On this thioredoxin family protein from Longimonas, the binder covers a surface where strands bearing leucine and methionine lie beside helices rich in charged side chains. The binder is a 118-residue nanobody, numbered sequentially rather than by an antibody scheme. All structures and binding outcomes described here are computed, not measured.

Target sequence: MTYADYKAHWEAERTADLPDNADASDRRMMHYLNYNHERQASVHDAYMVSDELKDALDAADTPQTWMVLTEPWCGDSAFILPIIAEAAQTHSDIDLRILLRDDNLDLMDRFLTGGSRSIPKLAALDENGTVLFTWGPRPNVAQDRYDALNADGKDKMAIVKALLDWYDEGGWQHVERELIDTLHAATPSAS

Starting nanobody: QVQLVETGGGLVQPGGSLKLSCAASGSTSSIYRYGWYRQAPGKQRELVATMIAGGLTFSEDSVKGRFTISRDNAKNTVYLQMNSLKPEDTAVYYCNAPGSFRGRRQYWGQGTQVTVSS

In silico complex, binder last:
Amino acid sequence: MTYADYKAHWEAERTADLPDNADASDRRMMHYLNYNHERQASVHDAYMVSDELKDALDAADTPQTWMVLTEPWCGDSAFILPIIAEAAQTHSDIDLRILLRDDNLDLMDRFLTGGSRSIPKLAALDENGTVLFTWGPRPNVAQDRYDALNADGKDKMAIVKALLDWYDEGGWQHVERELIDTLHAATPSAS
Amino acid sequence: QVQLVETGGGLVQPGGSLKLSCAASGSTSSIYRYGWYRQAPGKQRELVATMIAGGLTFSEDSVKGRFTISRDNAKNTVYLQMNSLKPEDTAVYYCNAPGSFRGRRQYWGQGTQVTVSS
Repeated sequence: MTYADYKAHWEAERTADLPDNADASDRRMMHYLNYNHERQASVHDAYMVSDELKDALDAADTPQTWMVLTEPWCGDSAFILPIIAEAAQTHSDIDLRILLRDDNLDLMDRFLTGGSRSIPKLAALDENGTVLFTWGPRPNVAQDRYDALNADGKDKMAIVKALLDWYDEGGWQHVERELIDTLHAATPSAS
Repeated sequence: QVQLVETGGGLVQPGGSLKLSCAASGSTSSIYRYGWYRQAPGKQRELVATMIAGGLTFSEDSVKGRFTISRDNAKNTVYLQMNSLKPEDTAVYYCNAPGSFRGRRQYWGQGTQVTVSS
């Protein structure tokens, strides 16, 4: 789906009435949908695509589809997808398409990270469907932080909260740097 | 509500060709991906080829170069051109599409049998 269709799907899900018999899992899902929606709006408001990223995109000089596997309940995606979307919008040759992970597990299984269905996952594809590069699910700095907290015995909810706090404090800015580096590695010398 | 109907299956000799059709009807504007799947007797259903909105396609390695997915937007129909057919391609072939809105519906056709036999 387009980014606009993805946002419309998200809006429909987060504004739906919970049934009277909604369980804790349903309420937690609604919480993530609304929390993540606020965070993605904040990133869009604060983020401007750098001249360096625009130059890296121009140097690629190849029509591409940027396929992103994700879900609105994914906390990493709330900070990362806005940056991918803003970057794609600056370049007419980039066609951004969002796929919901749990509806597209067959495709997700072609883009595993360490054997896991980790999201968000970007796959950039040429007109023939050949993979030009992949990126995700998160910046290396964020992954190192995750791994350190996990090795320290923190539970998953505590780790997720620490990552979301780190993103919210400006950590999401590492996403652009890694996207630039990924584009440079996928593009023969631009100079 | 979306309905998917497959046609074009049949019996063919090894090395032969078939073209499957998947006619989509109903509220098709919410469909962002079409897939062709197959299920051989006693096996799990597997993805064969898929098309994402915007025309991008993927194929399984075992059929790459032999099978081509395409779409006629005017007829709201997705095709699977199958060339150089092998006995291991024998299966029921299904058309599938995920929905993009609340309910997250998976739409499946009834399937069409393809038999590759000498």

In the starting model, binder I52, L56 and F58 of CDR2 lie against the strands, Y32 and R33 of CDR1 hydrogen-bond to target N104, and CDR3 reaches target D103. Each variant is compared with the parent sequence, meaning the best design up to that point.

## Variant 1: Y32D

Y32D gives a large predicted loss. The parent tyrosine rests against target M1 and L99 and hydrogen-bonds to target N104, whereas the variant has no reliable pose. Aspartate is probably too short and polar to cover these nonpolar side chains.

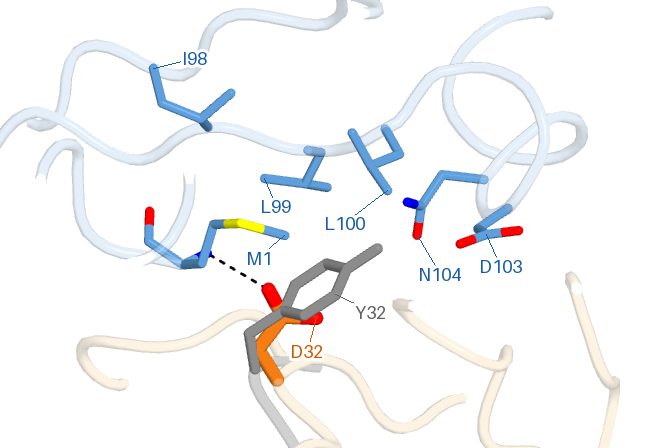
Y32D near target M1, L99 and N104, with the old side chain in gray, the new one in orange and target residues in blue. The close-ups each come from a single predicted structure, whose polar contacts are dashed; the text follows the consensus of the predictions, so the two can differ.

## Variant 2: Y32S+I52F+R104M

Y32S+I52F+R104M is predicted to weaken binding greatly. Besides removing the tyrosine ring, it enlarges binder I52, which sits on target M67 and L99, and removes the charge that pairs binder R104 with target E71 and D103. Any of these changes could contribute.

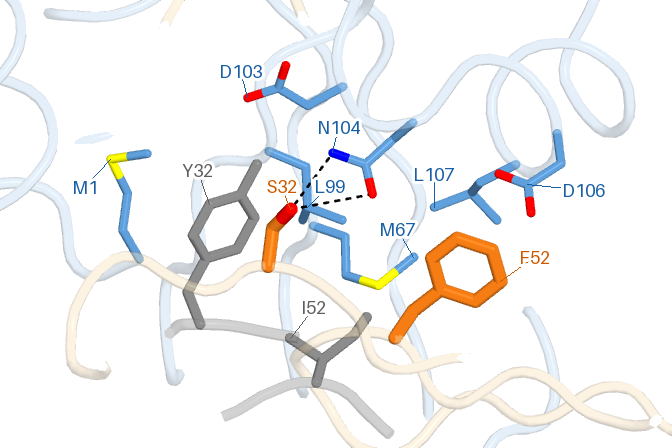
Y32S and I52F with target M1, M67, L99 and N104.

## Variant 3: Y32T+R33Q+A53E

Y32T+R33Q+A53E is expected to reduce affinity sharply. In the parent, R33 forms a salt bridge with target D106, hydrogen-bonds to target N104 and leans on target L107. Neutral glutamine cannot keep the bridge, but its effect is inseparable from losing the tyrosine and adding glutamate near target R97.

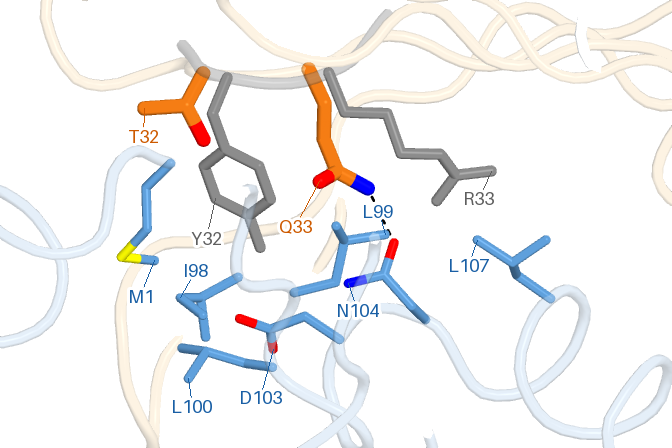
Y32T and R33Q beside target L99, N104 and L107.

## Variant 4: Y32E+S100A+F101L

A large predicted loss follows Y32E+S100A+F101L. Binder S100 has no lasting contact and F101 only grazes target H9, so replacing the well-packed tyrosine with an acid seems the likeliest cause, although it is not isolated here.

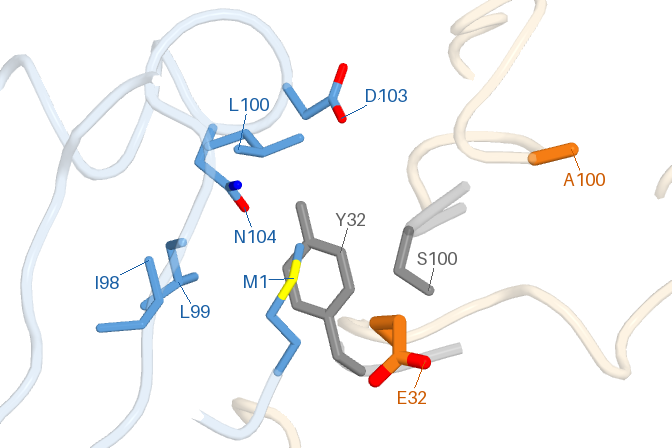
Y32E and S100A with target M1, L99 and N104.

## Variant 5: S100P+F101W+G103V

S100P+F101W+G103V is predicted to destabilize the complex severely. These CDR3 positions scarcely meet the target, so the contacts offer no explanation. Adding proline and removing glycine may restrict the shapes the loop can take.

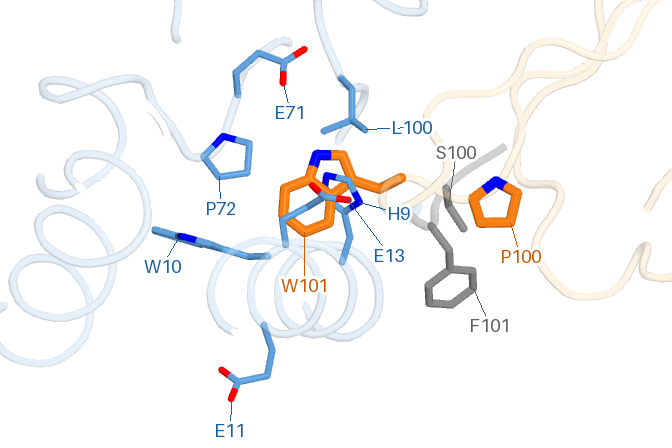
S100P and F101W laid onto the parent pose, near target H9, W10 and E13.

## Variant 6: A53L

On its own, A53L is predicted to diminish binding greatly. The CDR2 alanine only brushes target R97, and the leucine variant cannot be placed with confidence. There may be little room for a larger side chain here.

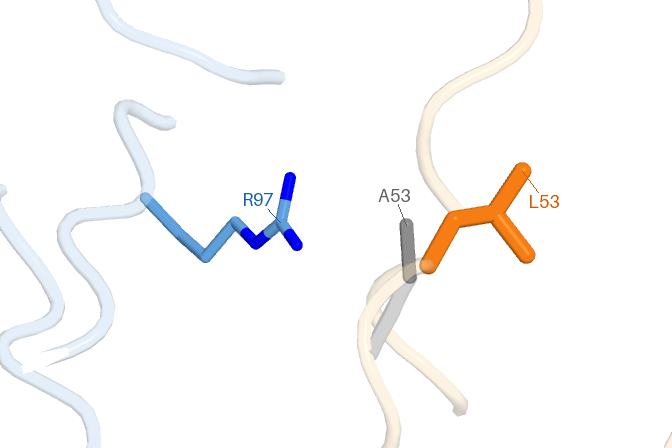
A53L beside target R97.

## Variant 7: R33P+L56R+R104K

R33P+L56R+R104K brings a steep predicted loss. Proline cannot reproduce the polar bonds of binder R33, arginine puts a charge where binder L56 meets target T65 and L125, and lysine may not span target E71 and D103 as arginine does. Their separate costs are unknown.

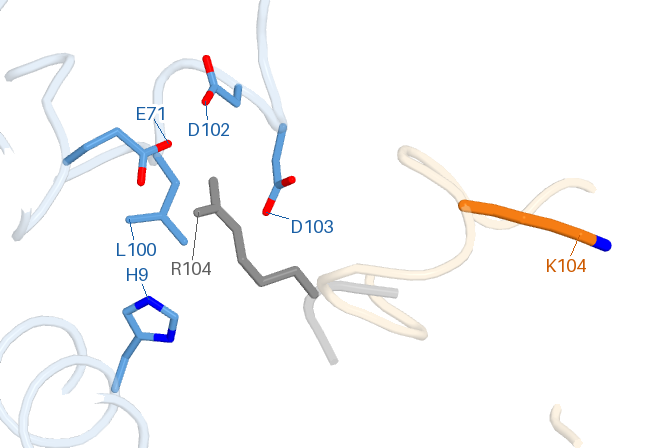
R104K superimposed on the parent pose, with target E71, L100 and D103.

## Variant 8: L56S

L56S is expected to reduce affinity substantially. The leucine covers target T65 and L125 on the strands, and with serine no dependable arrangement emerges. This suggests that the patch needs a nonpolar partner of some size.

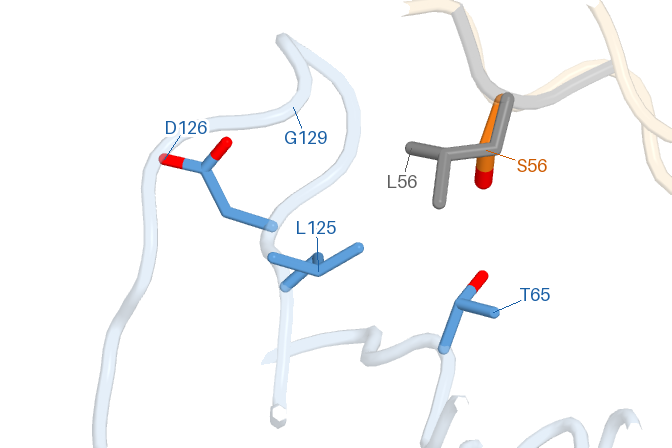
L56S laid onto the parent pose, beside target T65 and L125.

## Variant 9: P98D

With P98D, the predicted loss is large. The CDR3 proline lightly touches target D103 and N104. An aspartate here would bring negative charge close to target D103, making repulsion a plausible cause.

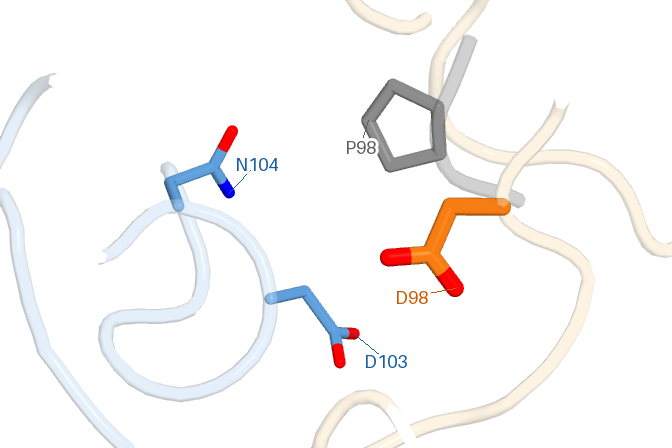
P98D next to target D103 and N104.

## Variant 10: R33Y+L56F+P98L

R33Y+L56F+P98L is predicted to weaken binding markedly. Tyrosine cannot form the salt bridge from binder R33 to target D106, while the other substitutions add bulk near target L125 and D103. Lost charge pairing, crowding or both may be responsible.

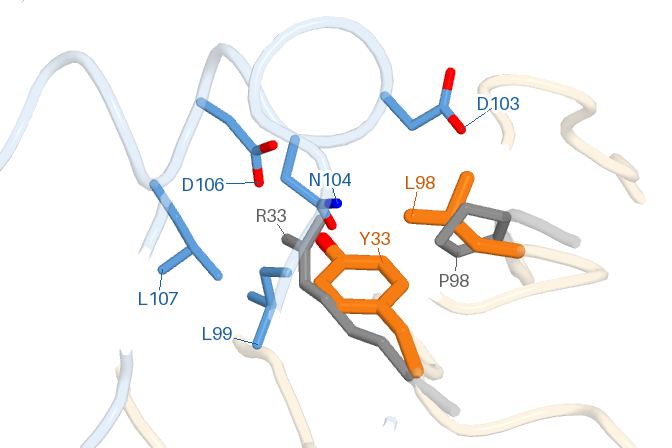
R33Y and P98L overlaid on the parent pose, with target D103, N104, D106 and L107.

## Variant 11: S100L+R104N+Q106R

S100L+R104N+Q106R is predicted to strengthen binding and becomes the parent sequence. Binder R106 keeps the glutamine's hydrogen bond to the backbone of target D103 and adds a salt bridge to its side chain. Binder N104 gives up the arginine's contacts, including bridges to target E71 and D103, and binder L100, like the serine before it, finds no steady partner. Elsewhere, binder F101 settles against target D103 and binder I52 leaves target L99. The new bridge may offset those lost, but the gain belongs to the three substitutions together.

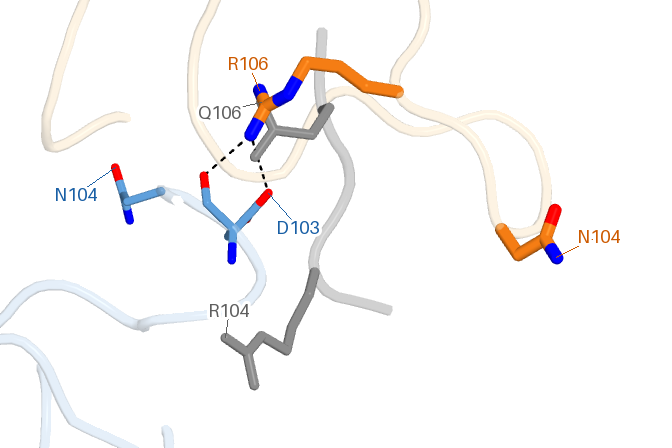
R104N and Q106R near target D103 and N104, with the old binder laid onto the new pose.

## Variant 12: P98A

P98A is predicted to destabilize the complex greatly. In the new parent, the proline presses against target D103. Alanine offers less surface and more backbone freedom, either of which might explain why no convincing pose is found.

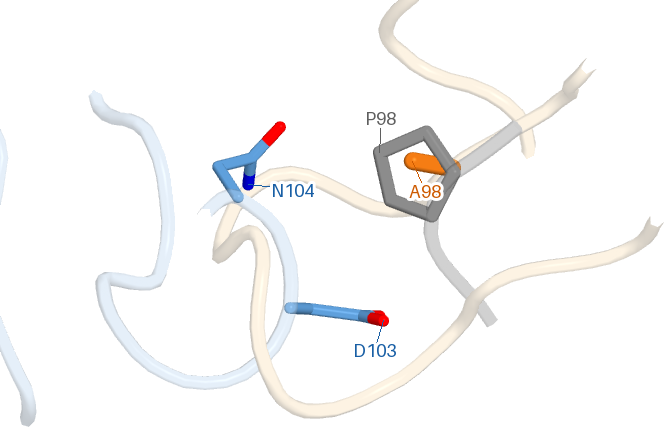
P98A placed on the parent pose, beside target D103 and N104.

## Variant 13: Y32N+G99R+R106D

For Y32N+G99R+R106D, the result is a large predicted loss. The variant drops the tyrosine ring, adds bulk at binder G99, whose backbone hydrogen-bonds to target D103, and reverses the charge that binder R106 presents to that same aspartate. Each is a plausible liability.

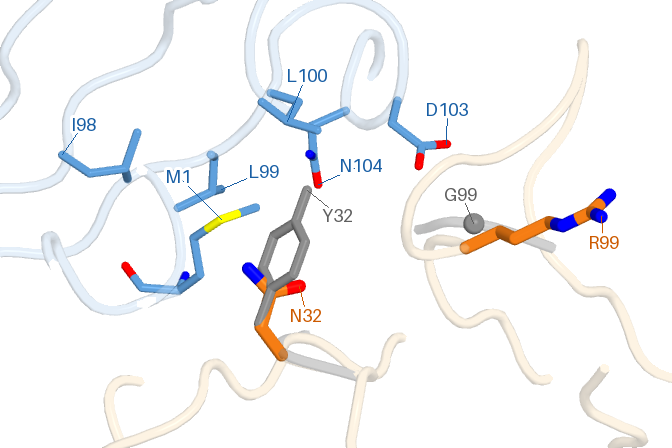
Y32N and G99R with target M1, L99, D103 and N104.

## Variant 14: P98V

P98V is expected to enhance affinity and is carried into the parent sequence. Valine only skims target D103 and N104, where proline lay firmly against the aspartate. Elsewhere, binder I52 gains packing with target M67 and L99, and binder L100 with target M1, while binder Y37 and F101 lose theirs with target D106 and D103, respectively. Since alanine and aspartate fare badly here, a branched, nonpolar side chain may help indirectly by adjusting how the binder sits.

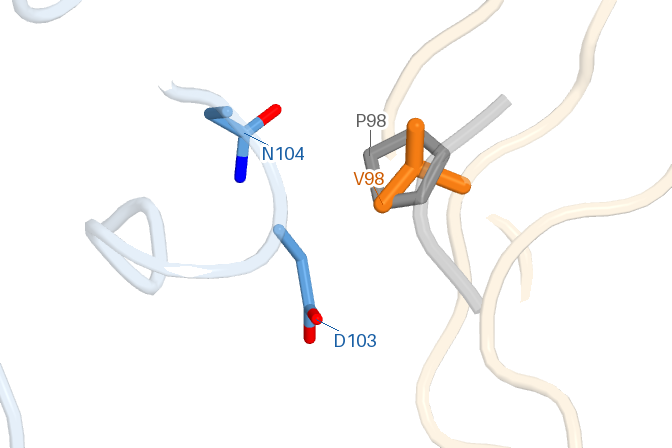
P98V alongside target D103 and N104.

## Variant 15: R33S

R33S is predicted to diminish binding sharply. Serine is short and uncharged, and probably cannot replace the arginine's contacts with target N104, D106 and L107. This single substitution points to binder R33 as important in its own right.

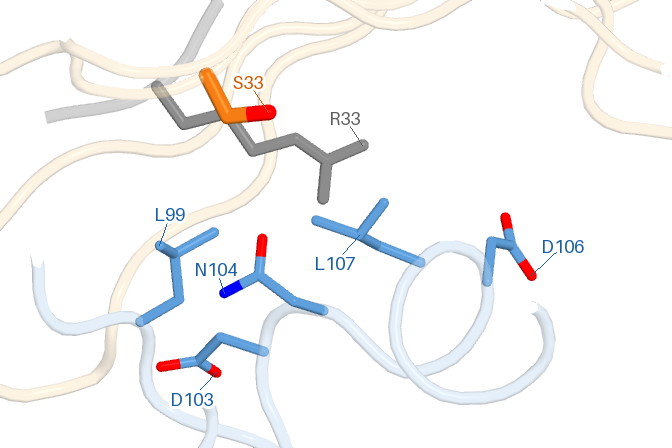
R33S with target N104, D106 and L107.

## Variant 16: R33K

R33K produces a large predicted loss. Lysine retains a positive charge for target D106, yet the variant has no trustworthy pose. Arginine's broad guanidinium group is probably better able to engage target N104 and D106 at once.

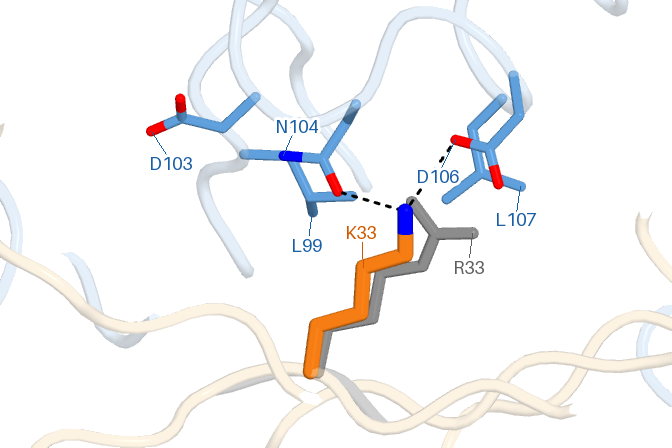
R33K near target N104, D106 and L107.

## Variant 17: R33N+G54A+L100D

R33N+G54A+L100D is expected to reduce affinity greatly. It removes the CDR1 arginine, adds a methyl group near target D95 and R97, and puts an acid where binder L100 lies against target M1 and H9. Judging from the single substitutions at binder position 33, losing the arginine could be enough.

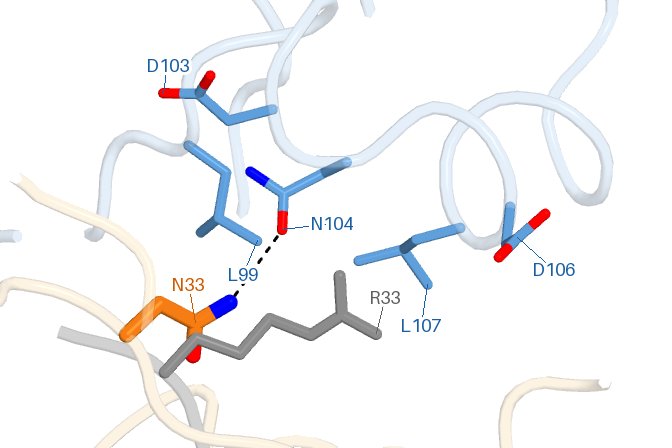
R33N beside target N104, D106 and L107.

## The resulting design

The best design is variant 14, which carries P98V+S100L+R104N+Q106R. It shows a large predicted gain over the starting nanobody, and its interface is modelled with moderate confidence.

Final nanobody: QVQLVETGGGLVQPGGSLKLSCAASGSTSSIYRYGWYRQAPGKQRELVATMIAGGLTFSEDSVKGRFTISRDNAKNTVYLQMNSLKPEDTAVYYCNAVGLFRGNRRYWGQGTQVTVSS

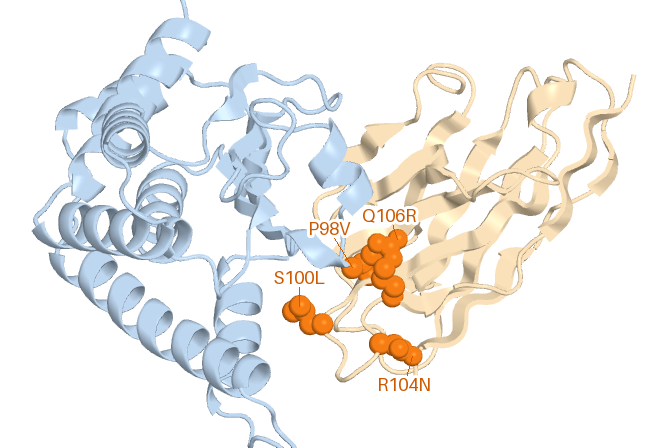
The whole final complex, with the target in pale blue, the binder in pale orange and side chains that differ from the start as orange spheres.

## What this target wants from a binder

The predictions favor nonpolar cover for the strands. Binder Y32 supplies a ring over target M1 and L99 together with a hydrogen bond to target N104, while binder I52, L56 and F58 cover the patch around target M67 and L125.

They also favor arginine opposite the helical acids. Binder R33 pairs with target D106, which also accepts a hydrogen bond from binder Y37. In the final CDR3, R105 bridges target E13 and D103, and R106 bonds to the backbone of the latter. The preferred loop has valine at position 98 and leucine at 100, the leucine resting on target M1 and H9.

The predictions argue against replacing binder R33, even with lysine, placing aspartate at position 32 or 98, enlarging A53 to leucine, or shrinking position 56 to serine or 98 to alanine.